# Fitting a helical minibinder to an acidic patch

A protein surface crowded with carboxylates is awkward to bind. Aspartate and glutamate are comfortable in water, and a partner that covers them has to make up for the water it displaces. The site here, on a ribosomal subunit interface protein from Bacteroidota, mixed such acids with histidines, a threonine and exposed backbone.

Target sequence: MEKFNLNIKYNKQNLALEVKEYLHHSHQRCKIEVFQDEKLLVSFNPDDHETLSVCQNPAQLDNKLVHLIADKIEEKIDLLG

Starting minibinder, 80 residues: SEEAREAEQAEVRAHMIRSKQTIEKFIAKERPKLSPAQYSLLMSKLVSLQKEIDNPESPEAGEAVNSQAREALREIIAAQ

In silico complex, binder last:
């Protein structure tokens, strides 16, 4: 498991997020999980196009924020392969 | 500071190059499935990315161009 932090500016707010990237997929965990204050906000799996698809969105974040988070994660991790 | 702004601009440029590559690979793979409007949209984003890569106006302008290109790609992927 790899971890890193993101700081995202959205609607004039700074969001401090922790991203967990798992090397192995399990039955009950998406490959990438995003937390705020140890609460799971959204999770992703990589697709066939070097982008992240939403796996779970338990915090019910709007699509703009979800896509901004995905963009920032895509910039930090190497999905080429 | 000037150093911080130069670093920011280099980072945004790298993100635009990666986005350009991702879109190019997607087009190469999925061209037969794209409508003329979808293809035209992605090509316009590649042009905008390349213009900002070649002649950057500001890190903020680069971020905007990059974000619009990524969103266009996401919309097309979702439509498939």
């Amino acid at each position: 498991m790899e971890k890193f932090n993101l700081n995202i500016k959205y609607n004039k707010q700074n969001l401090a997020l922790e991203v967990k990237e798992y090397l192995h997929h399990s039955h009950q965990r998406c490959k990438i999980e995003v937390f705020q204050d140890e609460k799971l906000l959204v999770s992703f799996n990589p697709d066939d196009h070097e982008t992240l698809s939403v796996c779970q969105n338990p915090a019910q974040l709007d699509n703009k924020l979800v896509h901004l988070i995905a963009d920032k994660i895509e910039e930090k991790i190497d999905l080429l392969g | 500071s000037e150093e911080a702004r130069e670093a920011e601009q280099a980072e945004v440029r790298a993100h635009m190059i990666r986005s350009k590559q991702t879109i190019e690979k997607f087009i190469a793979k999925e061209r037969p499935k794209l409508s003329p409007a979808q293809y035209s949209l992605l090509m316009s984003k590649l042009v905008s990315l390349q213009k900002e890569i070649d002649n950057p106006e500001s890190p903020e302008a680069g971020e905007a161009v990059n974000s619009q290109a990524r969103e266009a790609l996401r919309e097309i992927i979702a439509a498939q």

All structures and shifts in binding described here were computed, and none was measured.

The binder began with two helices against the target. Helix 1 reached the target's loop from Asp48 to Glu50, along with its Glu75 and Ile77. Helix 3 met the target helix bearing His67, Asp71, Lys72 and Glu74, and also touched the loop. Each mutant was made from, and compared with, the best design so far, called the baseline.

## Arg18His

Arg18, on binder helix 1, hydrogen-bonded to the backbone of target Ile77. With histidine in its place, predicted affinity was lower, and the change was dropped. The mutant could not be placed reliably on the target. Histidine may have been too short to reach the backbone.

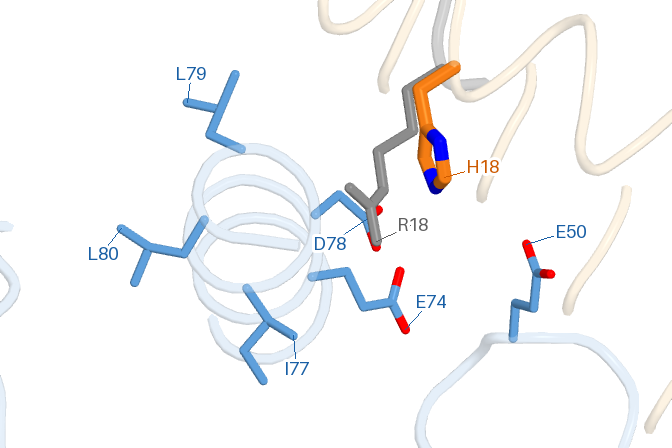
Arg18His, with the old side chain in gray, the new one in orange, and target Glu50, Glu74, Ile77, Asp78, Leu79 and Leu80 in blue. The close-ups each come from a single predicted structure, whose polar contacts are dashed; the text follows the consensus of the predictions, so the two can differ.

## Glu30His

Farther along helix 1, histidine replaced Glu30, which rested against target His49. Predicted affinity was far lower, so glutamate stayed. No dependable arrangement of the complex emerged, but a carboxylate plausibly suited the target's imidazole ring better than a second imidazole did.

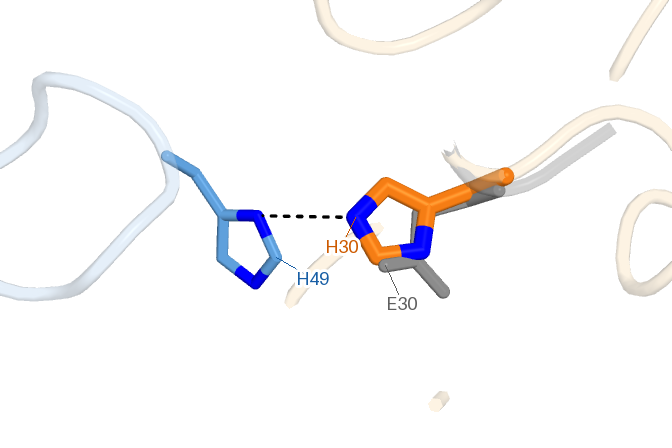
Glu30His beside target His49.

## Ile77Arg

The binder's own Ile77, on helix 3, lay against target His49 and Thr51. Changing it to arginine gave a much lower predicted affinity and left the binding geometry uncertain. A compact hydrophobic group probably covered this loop more easily than a long, charged one that needed water.

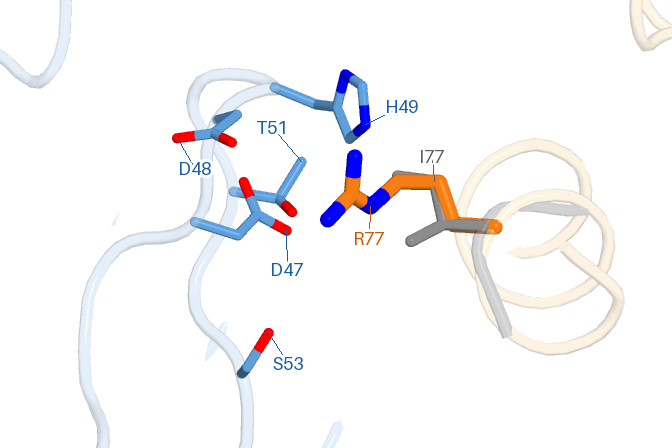
Ile77Arg overlaid on the earlier design's pose, with target Asp47, Asp48, His49, Thr51 and Ser53.

## His15Tyr

On binder helix 1, His15 leaned on target Glu75 and was exchanged for tyrosine. The mutant had lower predicted affinity and was set aside.

Tyrosine touched target Glu74 and Glu75, and hydrogen-bonded to Glu74 and the backbone of Asp71. Binder Arg18 also gained a bond to the backbone of target Glu75. However, binder Arg70 lost its salt bridge to target Asp71, and binder Glu11 came close to the like-charged Glu75. These electrostatic costs may have outweighed the new bonds.

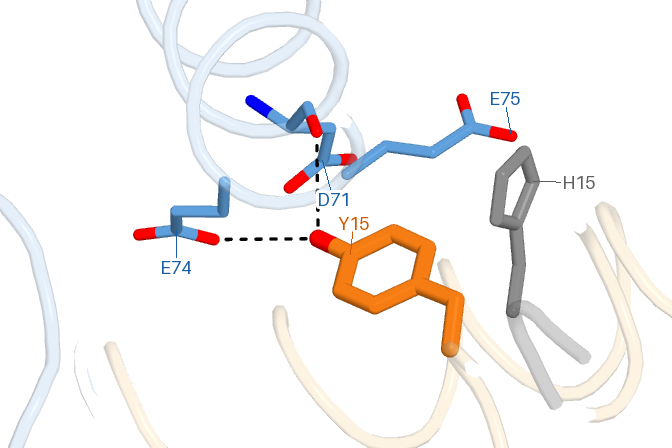
His15Tyr with target Asp71, Glu74 and Glu75.

## Arg70Leu

Arg70, on binder helix 3, lay against target Asp71 and formed salt bridges with both it and Glu74. Leucine here sent predicted affinity far lower, and arginine was retained. The complex had no trustworthy model, but the likely problem was a hydrocarbon facing two acids that had lost a counter-charge.

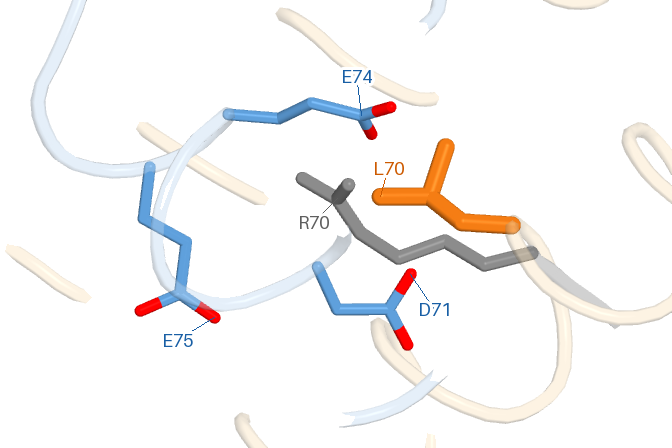
Arg70Leu near target Asp71, Glu74 and Glu75.

## Leu73Glu

Binder Leu73, on helix 3, only grazed target Thr51. When it became glutamate, predicted affinity fell far below the baseline's, with no clear placement on the target. So faint a contact hardly explained the loss. The new charge may have been repelled by the acidic site, or may have disturbed the binder's own packing.

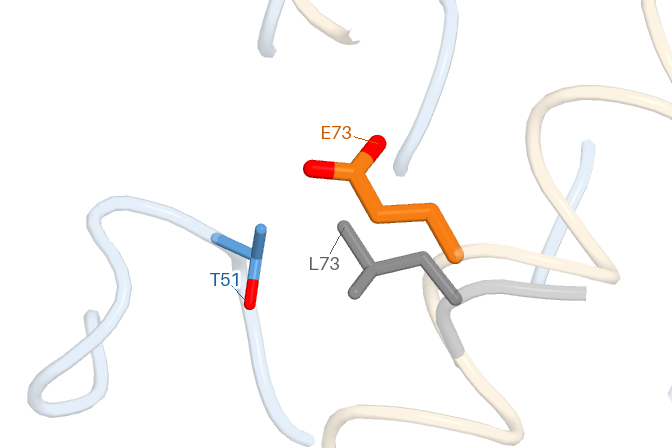
Leu73Glu next to target Thr51.

## Arg74Lys

Lysine replaced binder Arg74, a helix 3 residue that touched target His67 and paired with Asp71 and Glu74. Predicted affinity was higher, and this mutant became the baseline. Lysine kept the same partners, so the contacts did not explain the gain. Its smaller charged tip may simply have fitted better between the acids.

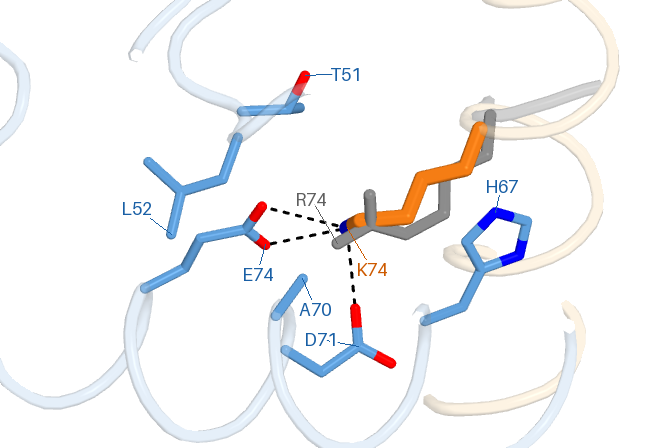
Arg74Lys among target Thr51, Leu52, His67, Ala70, Asp71 and Glu74.

## His15Asn

Binder His15, still against target Glu75, was changed to the smaller asparagine. Predicted affinity came out lower, leaving the baseline as it was. Asparagine preserved the local contact, but binder Glu63 lost its salt bridge to target Lys72. The cost may therefore have arisen elsewhere in the interface.

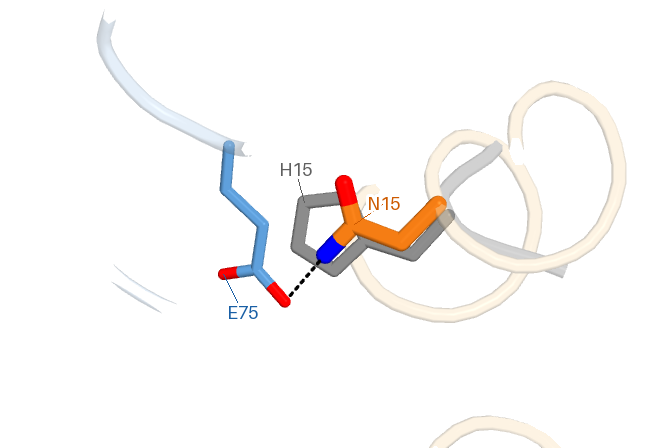
His15Asn beside target Glu75.

## Thr22Val

In this baseline, Thr22 on binder helix 1 only brushed target His49, Glu50 and Thr51. Valine, similar in shape but without a hydroxyl, lowered predicted affinity and was not kept. It made the same light contacts, while the bridge from binder Arg70 to target Asp71 disappeared. Threonine had hydrogen-bonded to target Glu50 in the starting design, suggesting that a polar group suited this spot.

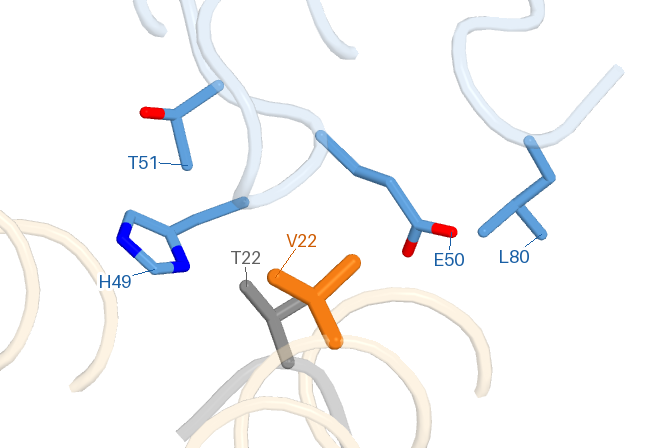
Thr22Val with target His49, Glu50, Thr51 and Leu80.

## Phe26Leu

The ring of Phe26, on binder helix 1, sat against target His49. Substituting leucine made predicted affinity much lower. Leucine still reached His49, but binder Lys29 no longer did, and binder Glu71 lost its hydrogen bond and packing with target His67. The broad, flat ring, which stayed in the design, may have helped seat both helices.

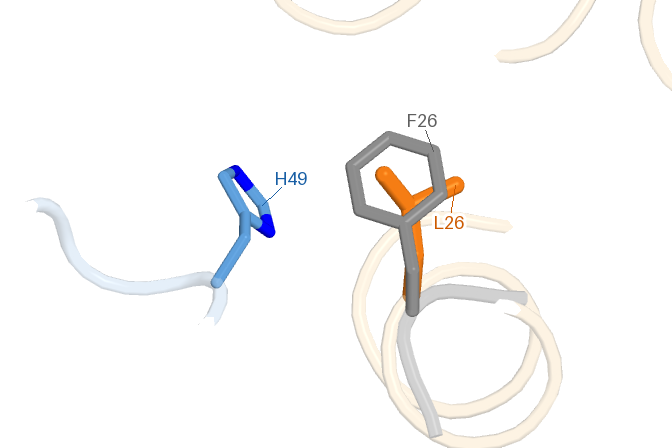
Phe26Leu alongside target His49.

## Lys25Arg

Lys25, on binder helix 1, formed a salt bridge with target Glu50. Changing it to arginine produced a higher predicted affinity, and the change was carried forward with Arg74Lys.

The bridge survived, and contacts shifted around it. Binder Thr22 settled against target Glu50, binder Arg18 regained its bond to the backbone of target Ile77, and binder Lys74 traded packing with target His67 for Thr51. Binder Lys29 lost touch with target His49. Arginine's broader charged group perhaps held Glu50 in a way that let its neighbours fit better.

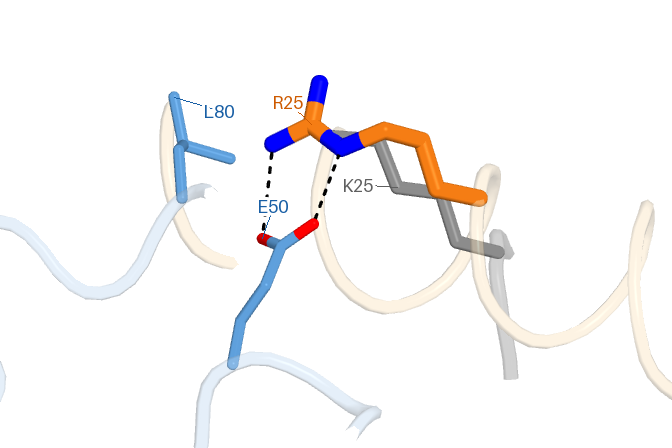
Lys25Arg with target Glu50 and Leu80.

## Arg70His

Binder Arg70, still bridging target Asp71 and Glu74, was changed to histidine. Predicted affinity was far lower, and no convincing complex emerged. Histidine is polar, but it is short and mostly uncharged at neutral pH. Together with the leucine result, this suggested a need for reach and positive charge.

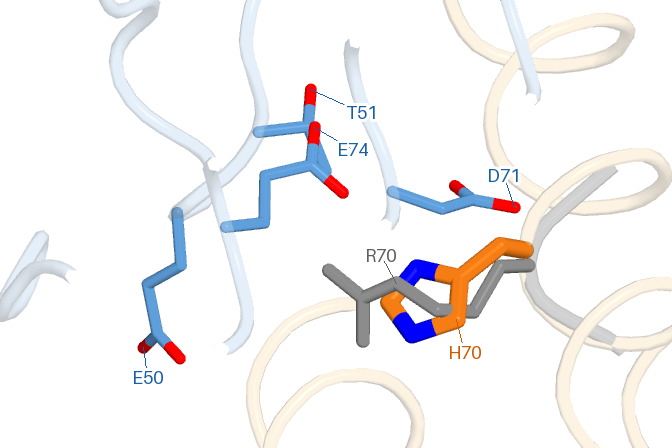
Arg70His superimposed on the earlier design's pose, with target Glu50, Thr51, Asp71 and Glu74.

## Arg18Lys, Glu63Gln and Glu71Arg

This mutant combined three binder changes. Lysine replaced Arg18, which bonded to the backbone of target Glu74 and Ile77. On helix 3, glutamine replaced Glu63, the salt-bridge partner of target Lys72, and arginine replaced Glu71, which touched and hydrogen-bonded to target His67. Predicted affinity was higher, and all three entered the baseline.

Lys18 kept both backbone bonds, while Gln63 made no lasting contact. Arg71 lay against target His67 and bridged to Asp71, as binder Arg70 let go of that acid and packed against target Glu74. Binder Arg25 also reached target Leu80. Removing two negative charges and adding a positive one plausibly suited the acidic surface, although no single change could be credited.

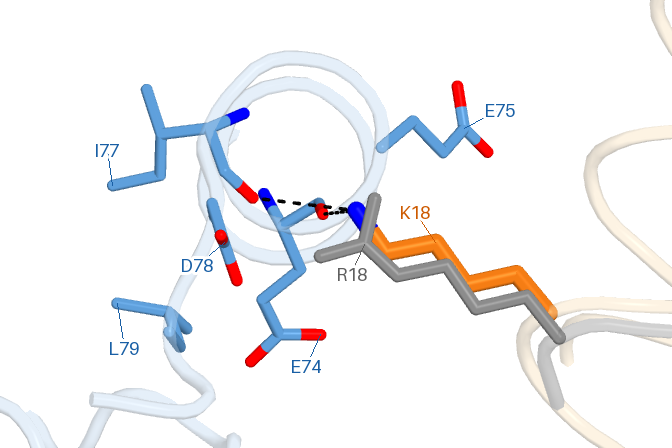
Arg18Lys with target Glu74, Glu75, Ile77, Asp78 and Leu79.

## Arg71Met

Methionine took the place of binder Arg71, which contacted target His67 and paired with Asp71. Predicted affinity was essentially unchanged, so arginine remained. Methionine kept the His67 contact without the salt bridge, implying that this particular charge pair added little.

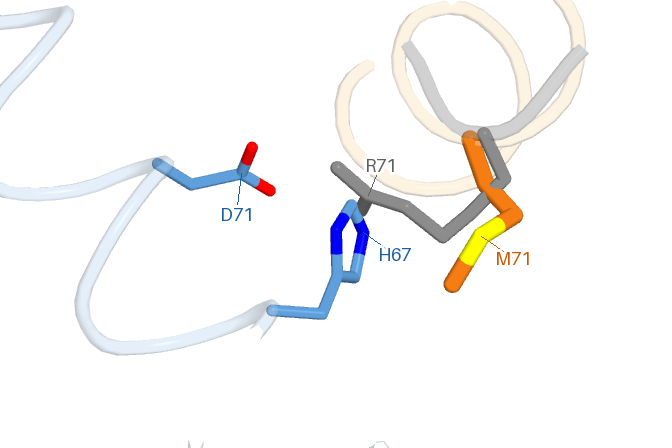
Arg71Met near target His67 and Asp71.

## Phe26Tyr, Arg70Pro and Ile77Thr

Here binder Phe26 became tyrosine, Arg70 proline and Ile77 threonine. The phenylalanine had touched target His49, the arginine had paired with target Glu74, and the isoleucine had covered target His49 and Thr51. The combination was far lower in predicted affinity and was discarded.

Its position on the target could not be established. Proline was a natural suspect, since it removes the charge and tends to break helices, but the added hydroxyls at the other two positions could also have contributed.

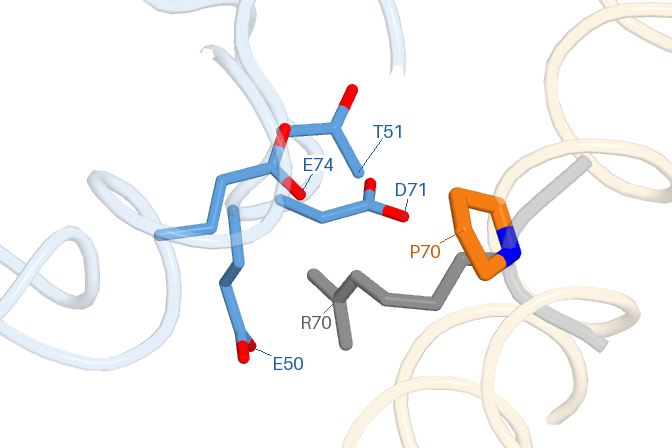
Arg70Pro laid onto the earlier design's pose, with target Glu50, Thr51, Asp71 and Glu74.

## Leu73Tyr

Binder Leu73, in glancing contact with target Thr51, was enlarged to tyrosine. Predicted affinity stayed about level, and leucine was kept. Tyrosine pressed against Thr51 and hydrogen-bonded to the backbone of target His49, but packing was lost between binder Glu30 and His49, and between binder Arg70 and target Glu74. The gains and losses appeared to cancel. Bulk seemed easier to accommodate here than glutamate's charge had been.

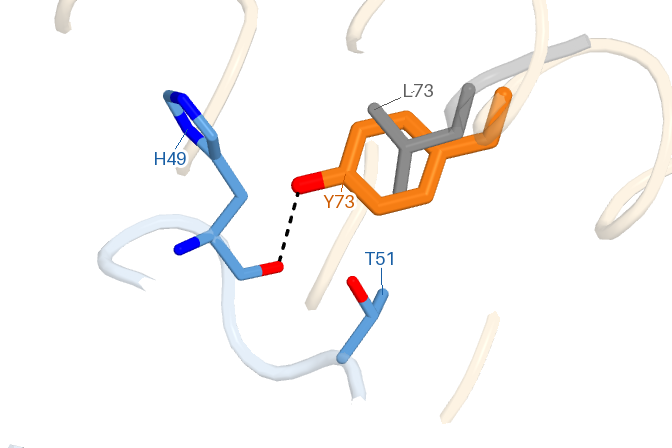
Leu73Tyr with target His49 and Thr51.

## Arg71Tyr

Tyrosine was also tried in place of binder Arg71, the partner of target His67 and Asp71. There was no appreciable change in predicted affinity, and the baseline stood. The ring rested on His67, while binder Arg70 picked up the bridge to Asp71. Three quite different side chains had now served about equally, perhaps because each could lie against the histidine.

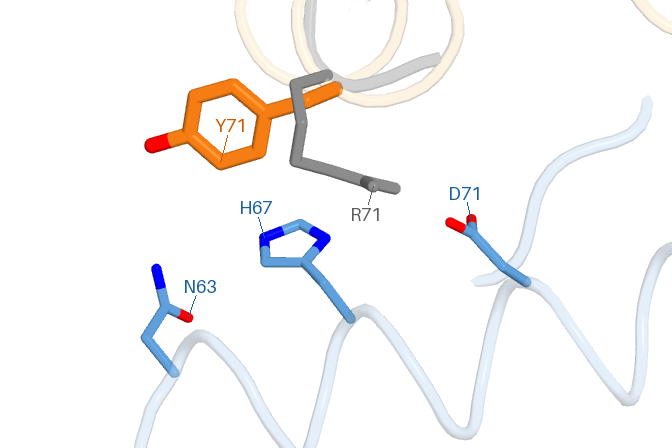
Arg71Tyr near target Asn63, His67 and Asp71.

## Lys74Tyr

Binder Lys74 touched target Thr51 and formed salt bridges with Asp71 and Glu74. With tyrosine there, predicted affinity was much lower, so lysine stayed. No reliable binding geometry was found. A bulky, neutral ring probably could not satisfy two carboxylates as lysine and arginine had.

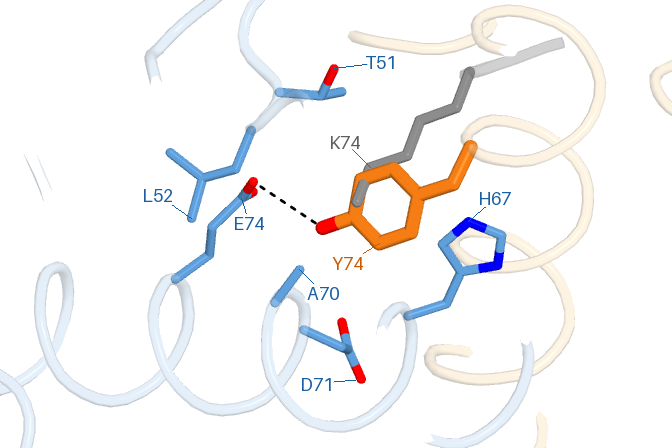
Lys74Tyr among target Thr51, Leu52, His67, Ala70, Asp71 and Glu74.

## His15Asn

Binder His15 now both touched and hydrogen-bonded to target Glu75, and it was again replaced by asparagine. This time predicted affinity was higher, and the change was adopted.

Asparagine kept both interactions, and binder Arg70 recovered its salt bridge to target Asp71. The earlier attempt had cost binder Glu63 its salt bridge, but that residue was now glutamine and had no bridge to lose. This might explain the reversal, although other positions had changed in between as well.

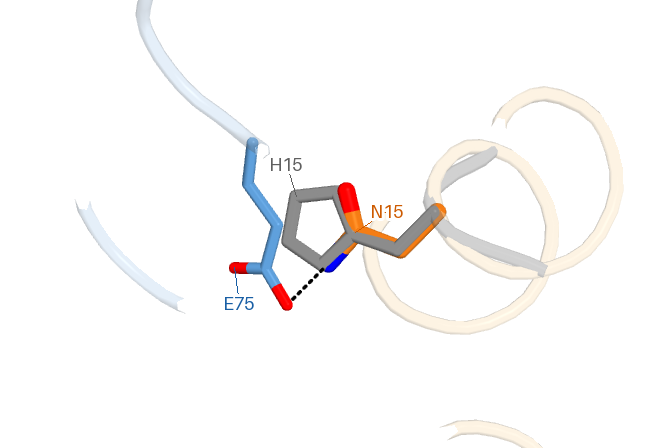
His15Asn with target Glu75.

## The resulting design

That mutant was the best design overall, carrying His15Asn, Arg18Lys, Lys25Arg, Glu63Gln, Glu71Arg and Arg74Lys. Its predicted affinity was far higher than the starting design's, and its interface was modelled with confidence.

Final sequence: SEEAREAEQAEVRANMIKSKQTIERFIAKERPKLSPAQYSLLMSKLVSLQKEIDNPESPEAGQAVNSQARRALKEIIAAQ

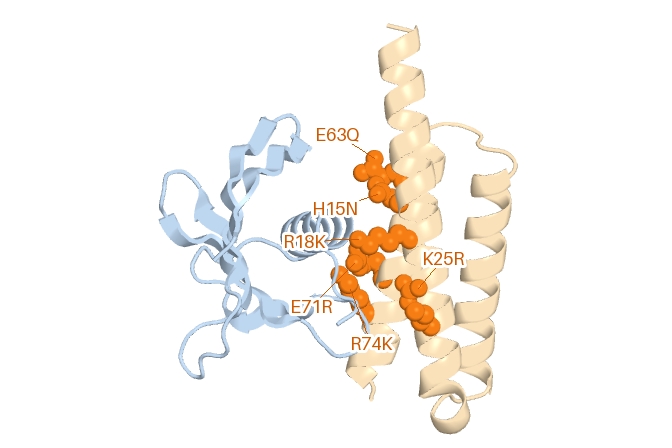
The whole final complex, with the target in pale blue, the binder in pale orange and the side chains that differ from the start as orange spheres.

## What this target wanted from a binder

The predictions favored long, positive side chains opposite the target's acids. Binder Arg70 and Lys74 shared target Asp71 and Glu74, while binder Arg25 paired with target Glu50. The choice of cation was local, with lysine preferred at position 74 and arginine at 25. At binder position 18, a long hydrogen-bond donor, either lysine or arginine, reached the target's backbone.

Around target His49, the predictions favored keeping the binder's aromatic Phe26, acidic Glu30 and hydrophobic Ile77, with Lys29 bonding to the backbone of target Asp48 nearby. Small polar residues completed the interface: binder Thr22 at target Glu50 and, in the later background only, binder Asn15 at target Glu75. Binder position 71 accepted arginine, methionine or tyrosine against target His67, and position 73 accepted leucine or tyrosine.

The binder changes to avoid, by these predictions, were removing the charge at 70 or 74, putting histidine at 18 or 30, and losing the ring at 26 or the hydroxyl at 22. Glutamate at 73 and arginine at 77 were also strongly disfavored, so even this acidic site did not welcome positive charge everywhere. Extra local contacts, such as those of tyrosine at 15 or 73, brought no predicted gain when others were lost elsewhere.